# Editing a nanobody against replication initiator protein A

The target was a partial sequence of replication initiator protein A from Bacillota.

Target sequence: MNDTYNNSTNHNHSNHTNHQQTEFNNDALKFQVLEELPQQLQDYLNKFEIREIRIIKSVLLKGKKSFNNAHDTYYRLEDVEFEIVSVLKRFKAMLLQKNETIEAMQGYLMQSIKAELEEIHALNMRRQNMKQHNIFNQ

Starting nanobody, numbered sequentially rather than by an antibody scheme: QLQLVESGGGLVQAGGSMRLSCAASGSIIFELAGWHRQAPGKQRELVAAIHGDRPDYDDSVKGRFTISRDNTKNTVYLQMNSLKVEDTAVYYCARKDNPYILDGYWGQGTQVTVSS

The two are predicted to dock like this:
């Protein structure tokens, strides 16, 4: 009469099925979030959890937008992908050293990204000024 | 002397569509072009840029706006679909003429007004 609801606990099967479906959905969500980013960023960020990837991506895009609006520039993440990966690597190392979370340190990351863009831009501006100076002096 | 002339602005109802054009004088084709906008009381913001044929969009317009170019007419376009009241602004086109991202040439601006 007791028809084996414990035998059909499917709890183990349900856990396996839910776990595999959760991993599949997680991988699909990572692909969707990452696909618009440059390859170097995709490769590095794939190691993070999807929740973390969404936060980092949001900060990157907002930092780029803020910088471009302030300077009337057209920087894309693909133009600076190697420099941004380096910033993210240092950021991750800092999180681990200080036992901090990405959620808590979004402002630090934003400032780090903007500072890197300022340095890249300053170098580009110096190169442009040197070109114009050399033309006039020749 | 390079001149940029924007056209296509005007009044449109929310949900409507509009295409802006930015024609450049002469035969020089610039690799970098963009559309900016400035709403009353707000800072000018980059809406869309195109590097060669590779577009880049602000998140607020992605999926609704399309930047494109026609080099045979030396013209850059902004197709704006599903317009919202918050898209109301003066729209400016810009072209940049060097391999570094620096100030370039700007149009005079064209008003876009989206009514509810």
């Amino acid at each position: 009469m007791n028809d084996t609801y414990n035998n059909s606990t499917n709890h183990n099967h349900s856990n396996h099925t839910n776990h595999q479906q959760t991993e599949f959905n997680n991988d699909a969500l990572k692909f969707q979030v990452l696909e618009e980013l440059p390859q170097q960023l995709q490769d590095y960020l794939n190691k993070f959890e999807i929740r973390e990837i969404r936060i980092i991506k949001s900060v990157l895009l907002k930092g780029k937008k803020s910088f471009n609006n302030a300077h009337d520039t057209y920087y894309r993440l693909e133009d600076v992908e190697f420099e941004i990966v380096s910033v993210l690597k240092r950021f991750k190392a800092m999180l681990l050293q200080k036992n901090e979370t990405i959620e808590a340190m979004q402002g630090y990351l934003m400032q780090s990204i903007k500072a890197e863009l300022e340095e890249i831009h300053a170098l580009n501006m110096r190169r442009q000024n040197m070109k114009q100076h050399n033309i006039f002096n020749q | 002397q390079l001149q940029l002339v924007e056209s296509g602005g005007g009044l449109v109802q929310a949900g409507g569509s509009m295409r802006l054009s930015c024609a450049a004088s002469g035969s020089i084709i610039f690799e970098l072009a963009g559309w900016h906008r400035q709403a009353p009381g707000k800072q000018r913001e980059l809406v869309a840029a195109i590097h060669g044929d590779r577009p880049d969009y602000d998140d607020s317009v992605k999926g609704r706006f399309t930047i494109s170019r026609d080099n045979t007419k030396n013209t850059v376009y902004l197709q704006m679909n599903s317009l919202k009241v918050e898209d109301t602004a003066v729209y400016y086109c810009a072209r940049k003429d060097n391999p570094y991202i620096l100030d370039g040439y700007w149009g005079q601006g064209t008003q876009v007004t989206v009514s509810s």

Every structure and outcome described here was computed, and none was measured.

## Design 1: Leu32→His

The binder's Leu32, in CDR1, only grazed the target's Tyr74. With histidine in its place, the modelled interface deteriorated sharply. No reliable binding pose emerged, perhaps because a polar ring fitted poorly beside the tyrosine. The starting design remained the current lead.

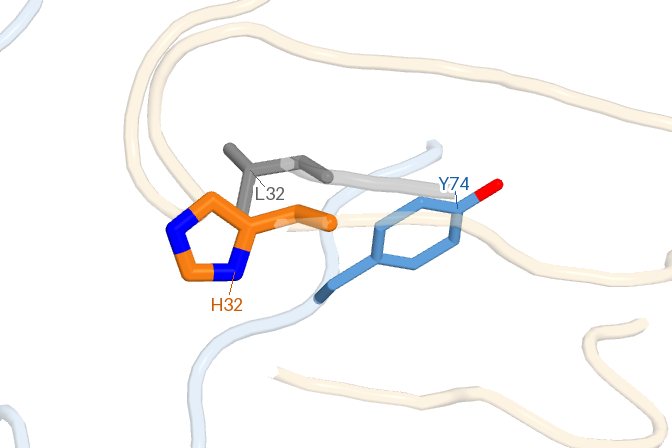
Leu32→His beside target Tyr74, with the old side chain in gray, the new one in orange and target residues in blue. The close-ups each come from a single predicted structure, whose polar contacts are dashed; some don't hold up in repeat predictions, and the text doesn't count them.

## Design 2: Ile101→Ser

Serine replaced Ile101, a CDR3 residue that rested against the target's Thr73. The design scored above the start and became the current lead.

Ser101 made only glancing contact with target Asp72 and Gln128. Elsewhere, binder Leu32 settled against target Tyr74 and binder Glu45 formed a salt bridge with target Lys65, while binder Arg54 lost its bridge to target Glu78. The smaller side chain may have let the nanobody seat itself differently.

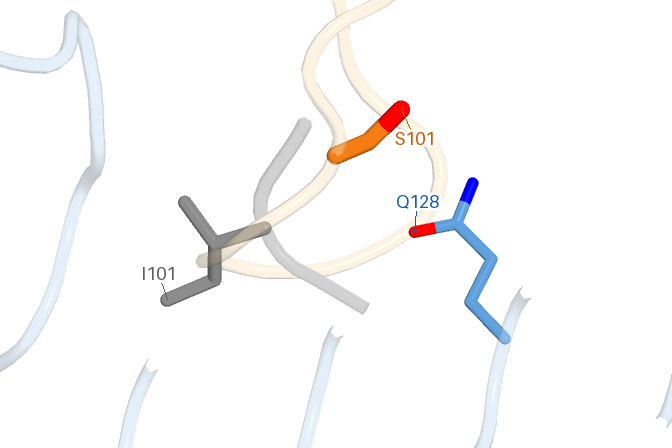
Ile101→Ser near target Gln128, with the old binder laid onto the new pose.

## Design 3: His51→Asn and Ser101→Val

In CDR2, His51 hydrogen-bonded to the backbone of target Tyr74 and lay against both that residue and Arg76, whereas binder Ser101 hardly reached the target. Changing them to asparagine and valine was predicted to diminish binding, and neither edit was kept.

Val101 leaned on target Gln128, but Asn51 found no stable partner. Losing the histidine's contacts was a plausible cause, although the two edits could not be separated.

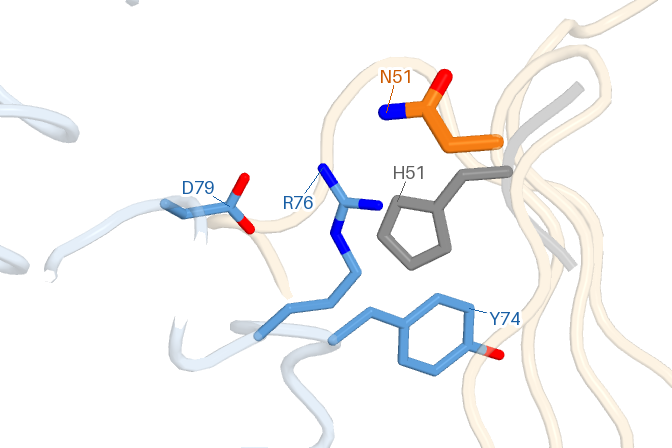
His51→Asn with target Tyr74, Arg76 and Asp79.

## Design 4: Leu32→Val

Binder Leu32, which now sat against target Tyr74, was shortened to valine. The modelled interaction got stronger, and this design, carrying Val32 and Ser101, became the current lead.

Valine preserved the tyrosine contact, while binder His51 gained a hydrogen bond to target Arg76 and binder Arg54 recovered its salt bridge with target Glu78. A compact nonpolar side chain probably left room for CDR2 to engage more fully.

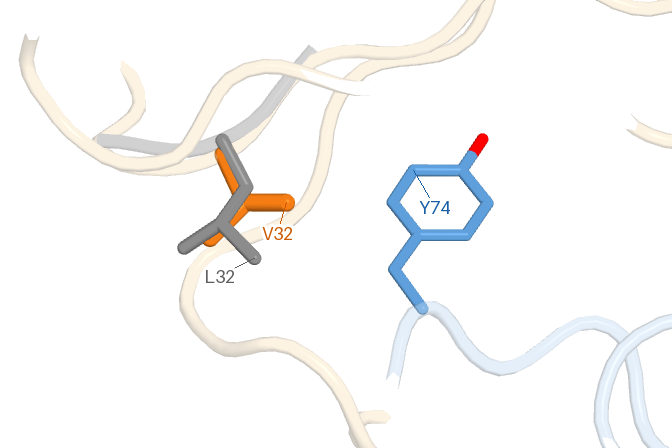
Leu32→Val next to target Tyr74.

## Design 5: Gly34→Ile

Isoleucine was placed at Gly34, a CDR1 position in marginal contact with target Tyr74. This design scored far below the current lead and was dropped. It had no dependable pose. Glycine lacks a side chain, so a branched one may have taken up space that the tyrosine needed.

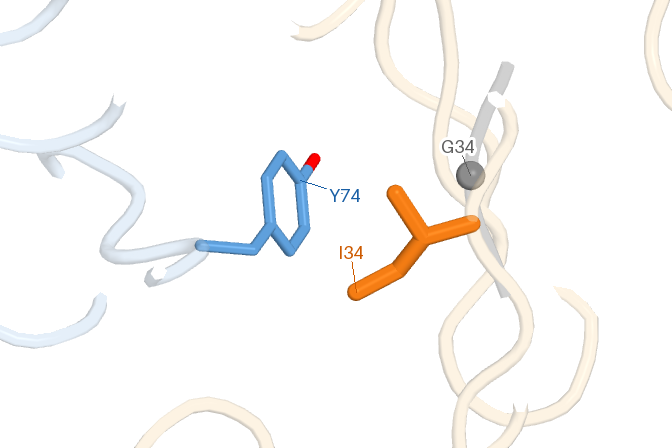
Gly34→Ile and the target's Tyr74.

## Design 6: Gly34→Leu

The same glycine, still just brushing target Tyr74, was changed to leucine. The edit was predicted to diminish binding greatly, so glycine stayed. The complex could not be modelled with confidence. Leucine branches farther from the backbone than isoleucine, which suggested that the trouble lay in bulk more than shape.

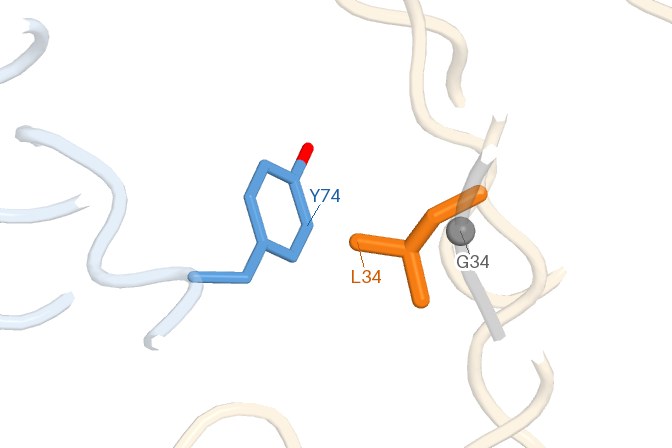
Gly34→Leu beside target Tyr74.

## Design 7: Ala49→Tyr

Ala49 in CDR2, whose methyl group touched target Tyr74, became tyrosine. The modelled interaction was about as strong as before, and the current lead stood.

Tyr49 lay against the target's Tyr74, Tyr75 and Arg76 and hydrogen-bonded to its Lys64 and Tyr75 backbone. Binder Arg54 also came to rest on Arg76. However, binder His51 lost its packing against Tyr74 and its hydrogen bonds to the target, so gains and losses appeared to cancel.

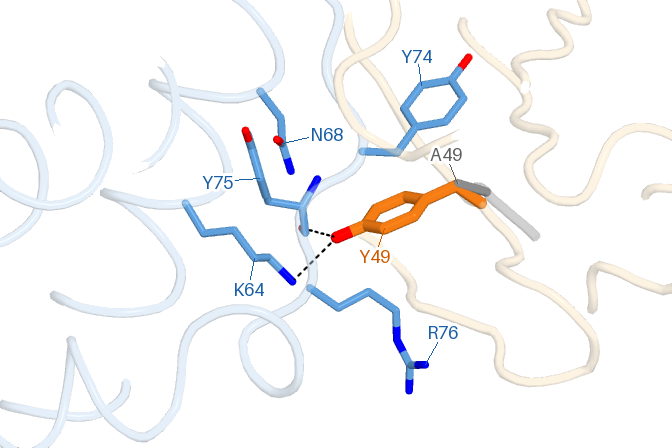
Ala49→Tyr among target Lys64, Asn68, Tyr74, Tyr75 and Arg76.

## Design 8: Ala94→Trp and Pro99→Ile

Both edits fell in CDR3. Ala94 scarcely met target Tyr74, while Pro99 pressed against it and shared a backbone-to-backbone hydrogen bond with it. With tryptophan and isoleucine installed, the design was expected to be a much weaker binder and was set aside.

No trustworthy pose was found. Tryptophan could have crowded the site, or removing proline could have loosened the loop, but neither edit was tested alone.

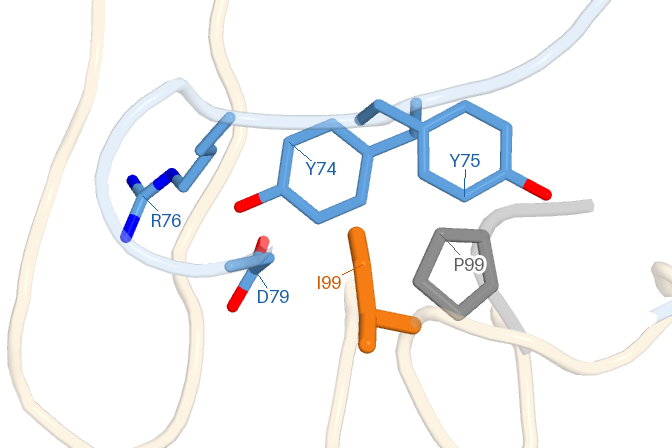
Pro99→Ile with target Tyr74, Tyr75, Arg76 and Asp79.

## Design 9: Tyr100→Gly

This edit removed the ring of CDR3 Tyr100, which lay against target Tyr75 and Asn124. The modelled interface deteriorated, and the tyrosine was retained.

Gly100 only skimmed target Thr73, Tyr75 and His121. Binder Pro99 picked up a contact with Tyr75, apparently too little to offset the lost aromatic surface and glycine's extra flexibility.

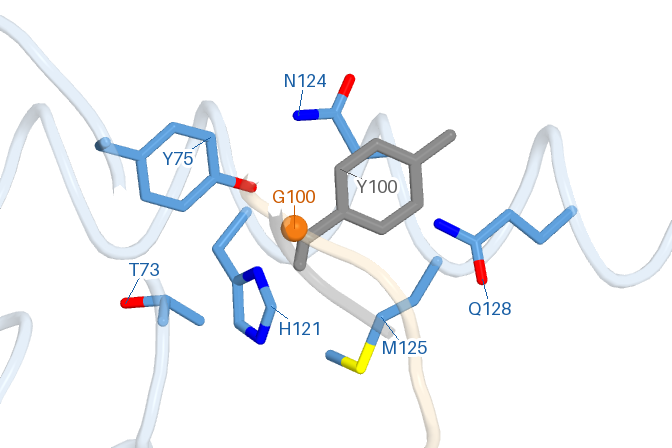
Tyr100→Gly with target Thr73, Tyr75, His121, Asn124, Met125 and Gln128.

## Design 10: Ala33→Ile and Gly34→Met

The CDR1 neighbours Ala33 and Gly34, each in faint contact with target Tyr74, were enlarged to isoleucine and methionine. The modelled interaction got much weaker, and both edits were discarded. There was no reliable pose to inspect. Crowding at position 34 would fit the earlier designs, though Ile33 may also have contributed.

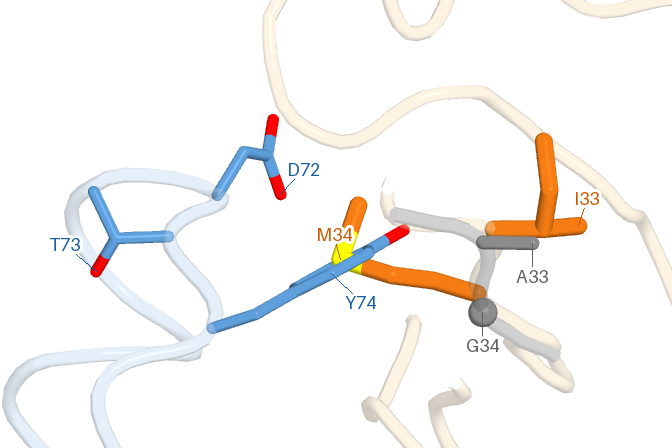
Gly34→Met and Ala33→Ile near target Asp72, Thr73 and Tyr74, with the variant laid onto the earlier design's pose.

## Design 11: Lys96→Leu

Lys96 in CDR3 hydrogen-bonded to the backbone of target Asp72 and ran alongside target Tyr74. Exchanging it for leucine was predicted to diminish binding substantially, leaving the current lead unchanged.

Leu96 still touched the tyrosine, and binder Leu102 gained contact with target Gln128, but the hydrogen bond was gone. Lysine's charged amino group probably supplied an anchor that a hydrocarbon could not.

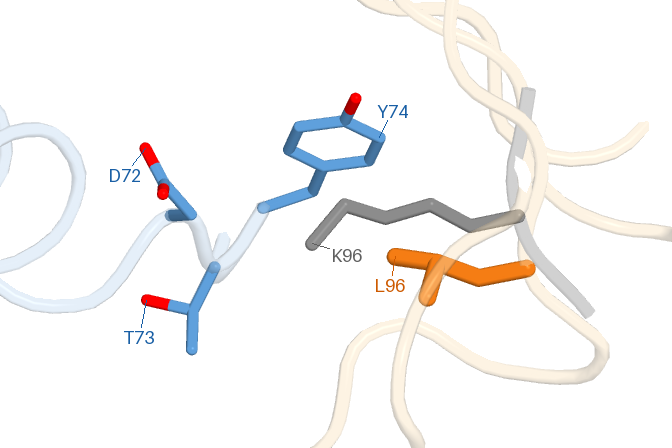
Lys96→Leu facing target Asp72, Thr73 and Tyr74.

## Design 12: Ala33→Val

Binder Ala33, at the edge of contact with target Tyr74, was changed to valine. The design scored below the current lead and was not carried forward. Val33 touched the tyrosine just as lightly, so the contacts did not explain the result.

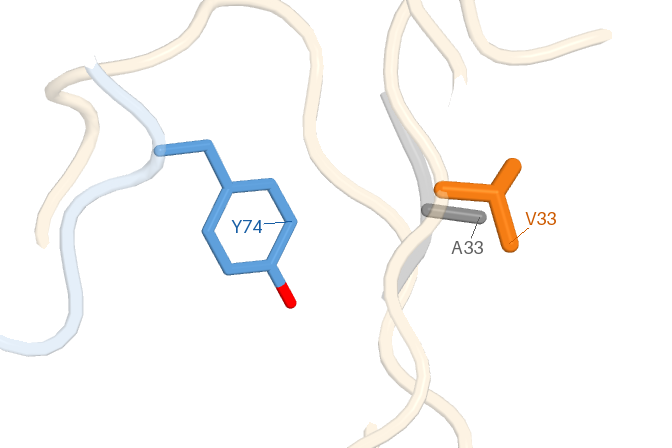
Ala33→Val near target Tyr74.

## Design 13: Arg54→Lys and Asp58→Tyr

In CDR2, Arg54 formed a salt bridge with target Glu78 while sitting near the like charge of target Arg76. Binder Asp58 lay against target Lys65 and paired with its charge. With lysine and tyrosine at these positions, the modelled interface improved, and both edits entered the current lead.

Lys54 had the same charged neighbours as the arginine. Tyr58 gave up the salt bridge but rested on target Lys64 and Lys65 and hydrogen-bonded to target Asn68, while binder His51 lost its hydrogen bond to Arg76. An aromatic ring may have suited the long hydrocarbon stems of these helical lysines, but the gain could be assigned only to the pair of edits.

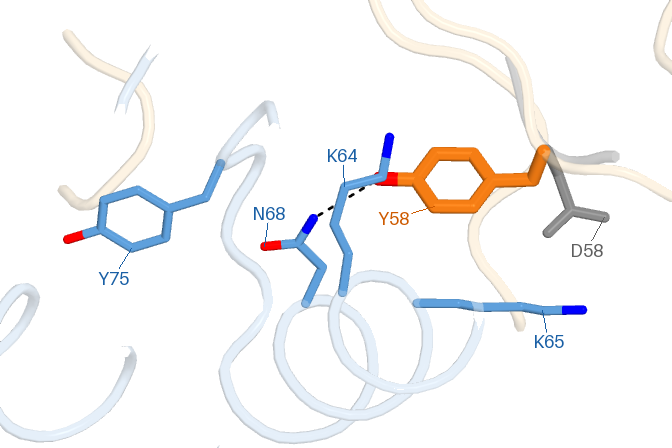
Asp58→Tyr with target Lys64, Lys65, Asn68 and Tyr75.

## Design 14: Val32→Tyr

Tyrosine replaced binder Val32, which nestled against target Tyr74. The result was expected to be a far weaker binder, so valine stayed.

Tyr32 still contacted Tyr74, but binder His51 lost both its packing and its hydrogen bond there, and binder Glu45 lost its bridge to target Lys65. New contacts from binder His51, Pro99 and Asp103 to target Arg76, Tyr75 and Gln132, respectively, did not compensate. Together with histidine, leucine and valine, this result suggested that position 32 had little room for a ring.

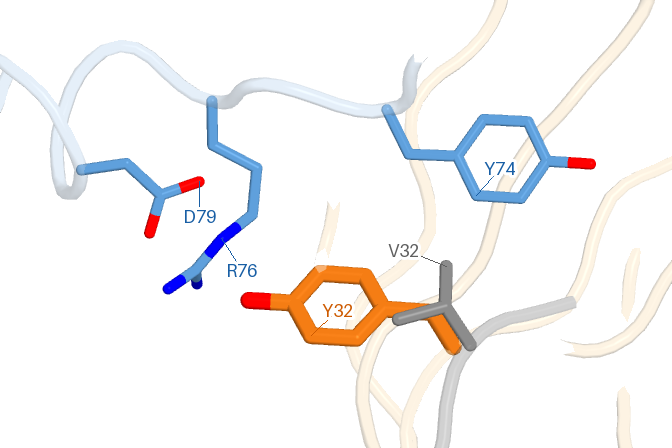
Val32→Tyr beside target Tyr74, Arg76 and Asp79.

## Design 15: Gly34→Leu

Leucine was tried at binder Gly34 again, now alongside Lys54 and Tyr58. The glycine still made minimal contact with target Tyr74. The modelled interface deteriorated severely, and the edit was dropped. No convincing pose appeared, suggesting that the CDR2 changes had opened no extra room here.

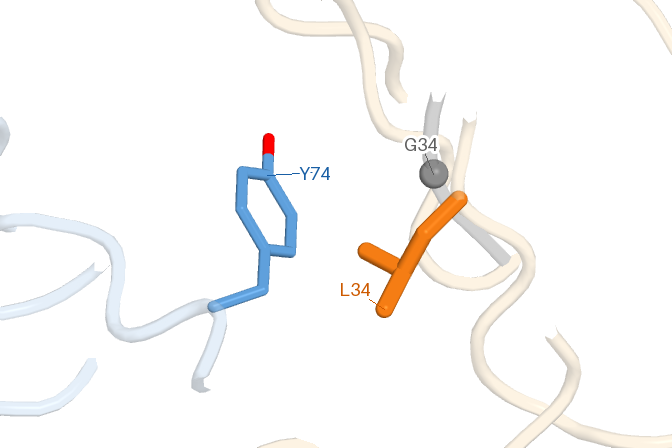
Gly34→Leu with target Tyr74.

## Design 16: His51→Asp and Ala94→Trp

Binder His51 lay against target Tyr74 and Arg76 and bonded to the tyrosine's backbone, while binder Ala94 only brushed Tyr74. Carrying aspartate and tryptophan instead, the design scored far below the current lead and was not kept.

Its pose was too uncertain to interpret. Either the missing histidine ring or the added bulk could have been responsible, since each position had been edited only in combination with another.

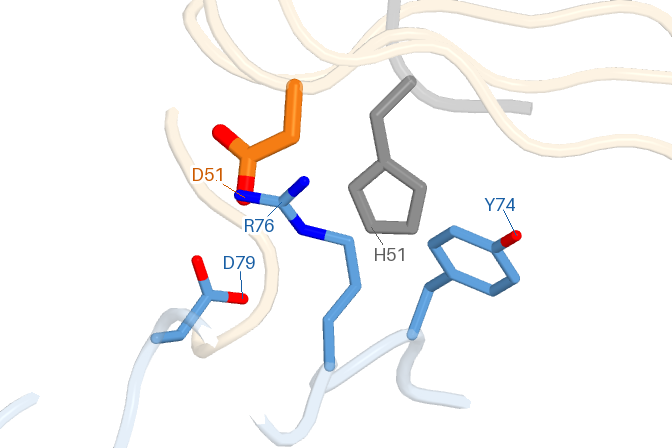
His51→Asp near target Tyr74, Arg76 and Asp79.

## Design 17: Lys96→Asn

Asparagine replaced binder Lys96, which bonded to the target's Asp72 backbone and flanked its Tyr74. The modelled interaction became far weaker, and lysine was retained. No pose could be assigned reliably. As neither nonpolar leucine nor short, polar asparagine substituted well, the position probably depended on lysine's reach, its charge or both.

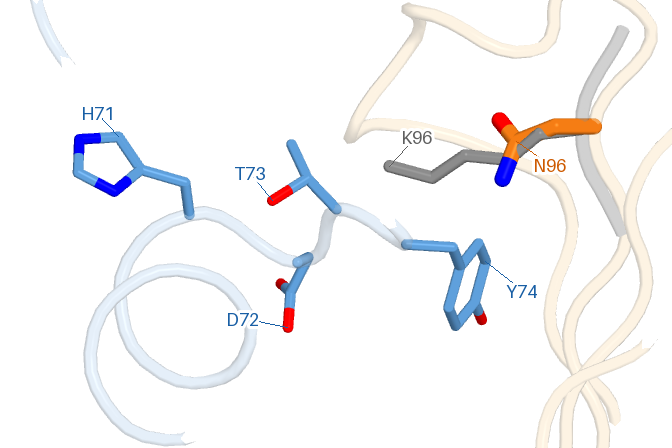
Lys96→Asn near target His71, Asp72, Thr73 and Tyr74, with the variant laid onto the earlier design's pose.

## The best design and what the predictions favor

Design 13 was the best overall. It combined Leu32→Val, Arg54→Lys, Asp58→Tyr and Ile101→Ser, had a confidently modelled interface and was expected to be a much stronger binder than the start.

Final sequence: QLQLVESGGGLVQAGGSMRLSCAASGSIIFEVAGWHRQAPGKQRELVAAIHGDKPDYYDSVKGRFTISRDNTKNTVYLQMNSLKVEDTAVYYCARKDNPYSLDGYWGQGTQVTVSS

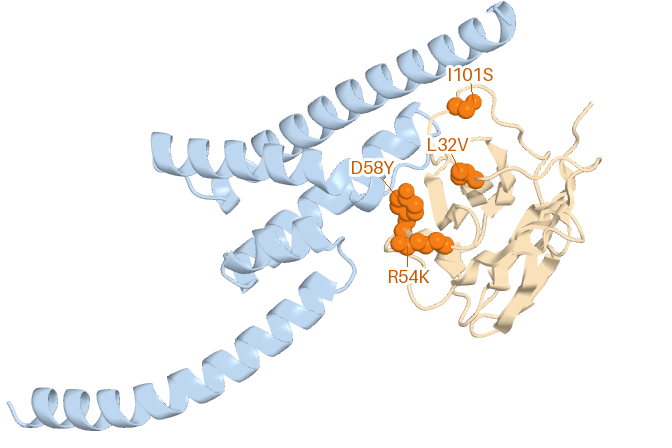
The final complex, with the target in pale blue, the binder in pale orange and side chains that differ from the start as orange spheres.

The predictions favor a binder that surrounds the target's loop residue Tyr74 without crowding it. Binder Val32, His36, Leu46, Ala49, His51, Lys96 and Pro99 lined this site. The preferred choices are a compact nonpolar residue at 32, alanine at 33, glycine at 34 and a lysine at 96 that reaches the backbone of target Asp72. Histidine at 51 is probably worth keeping too.

Around that core, they favor an aromatic ring at binder position 100 and a small polar residue at 101, with Lys54 and Tyr58 supported as a pair. Complementary charges completed the modelled interface: binder Arg44, Glu45, Lys54, Asp56 and Lys62 met target Asp72, Lys65, Glu78, Lys64 and Glu36, respectively.

The predictions argue against rings at 32, added bulk at 33 or 34, shorter neutral residues at 96 and, less certainly, tryptophan at 94. Extra contacts, such as those of Tyr49, may bring no predicted gain when they displace existing ones around the target's Tyr74.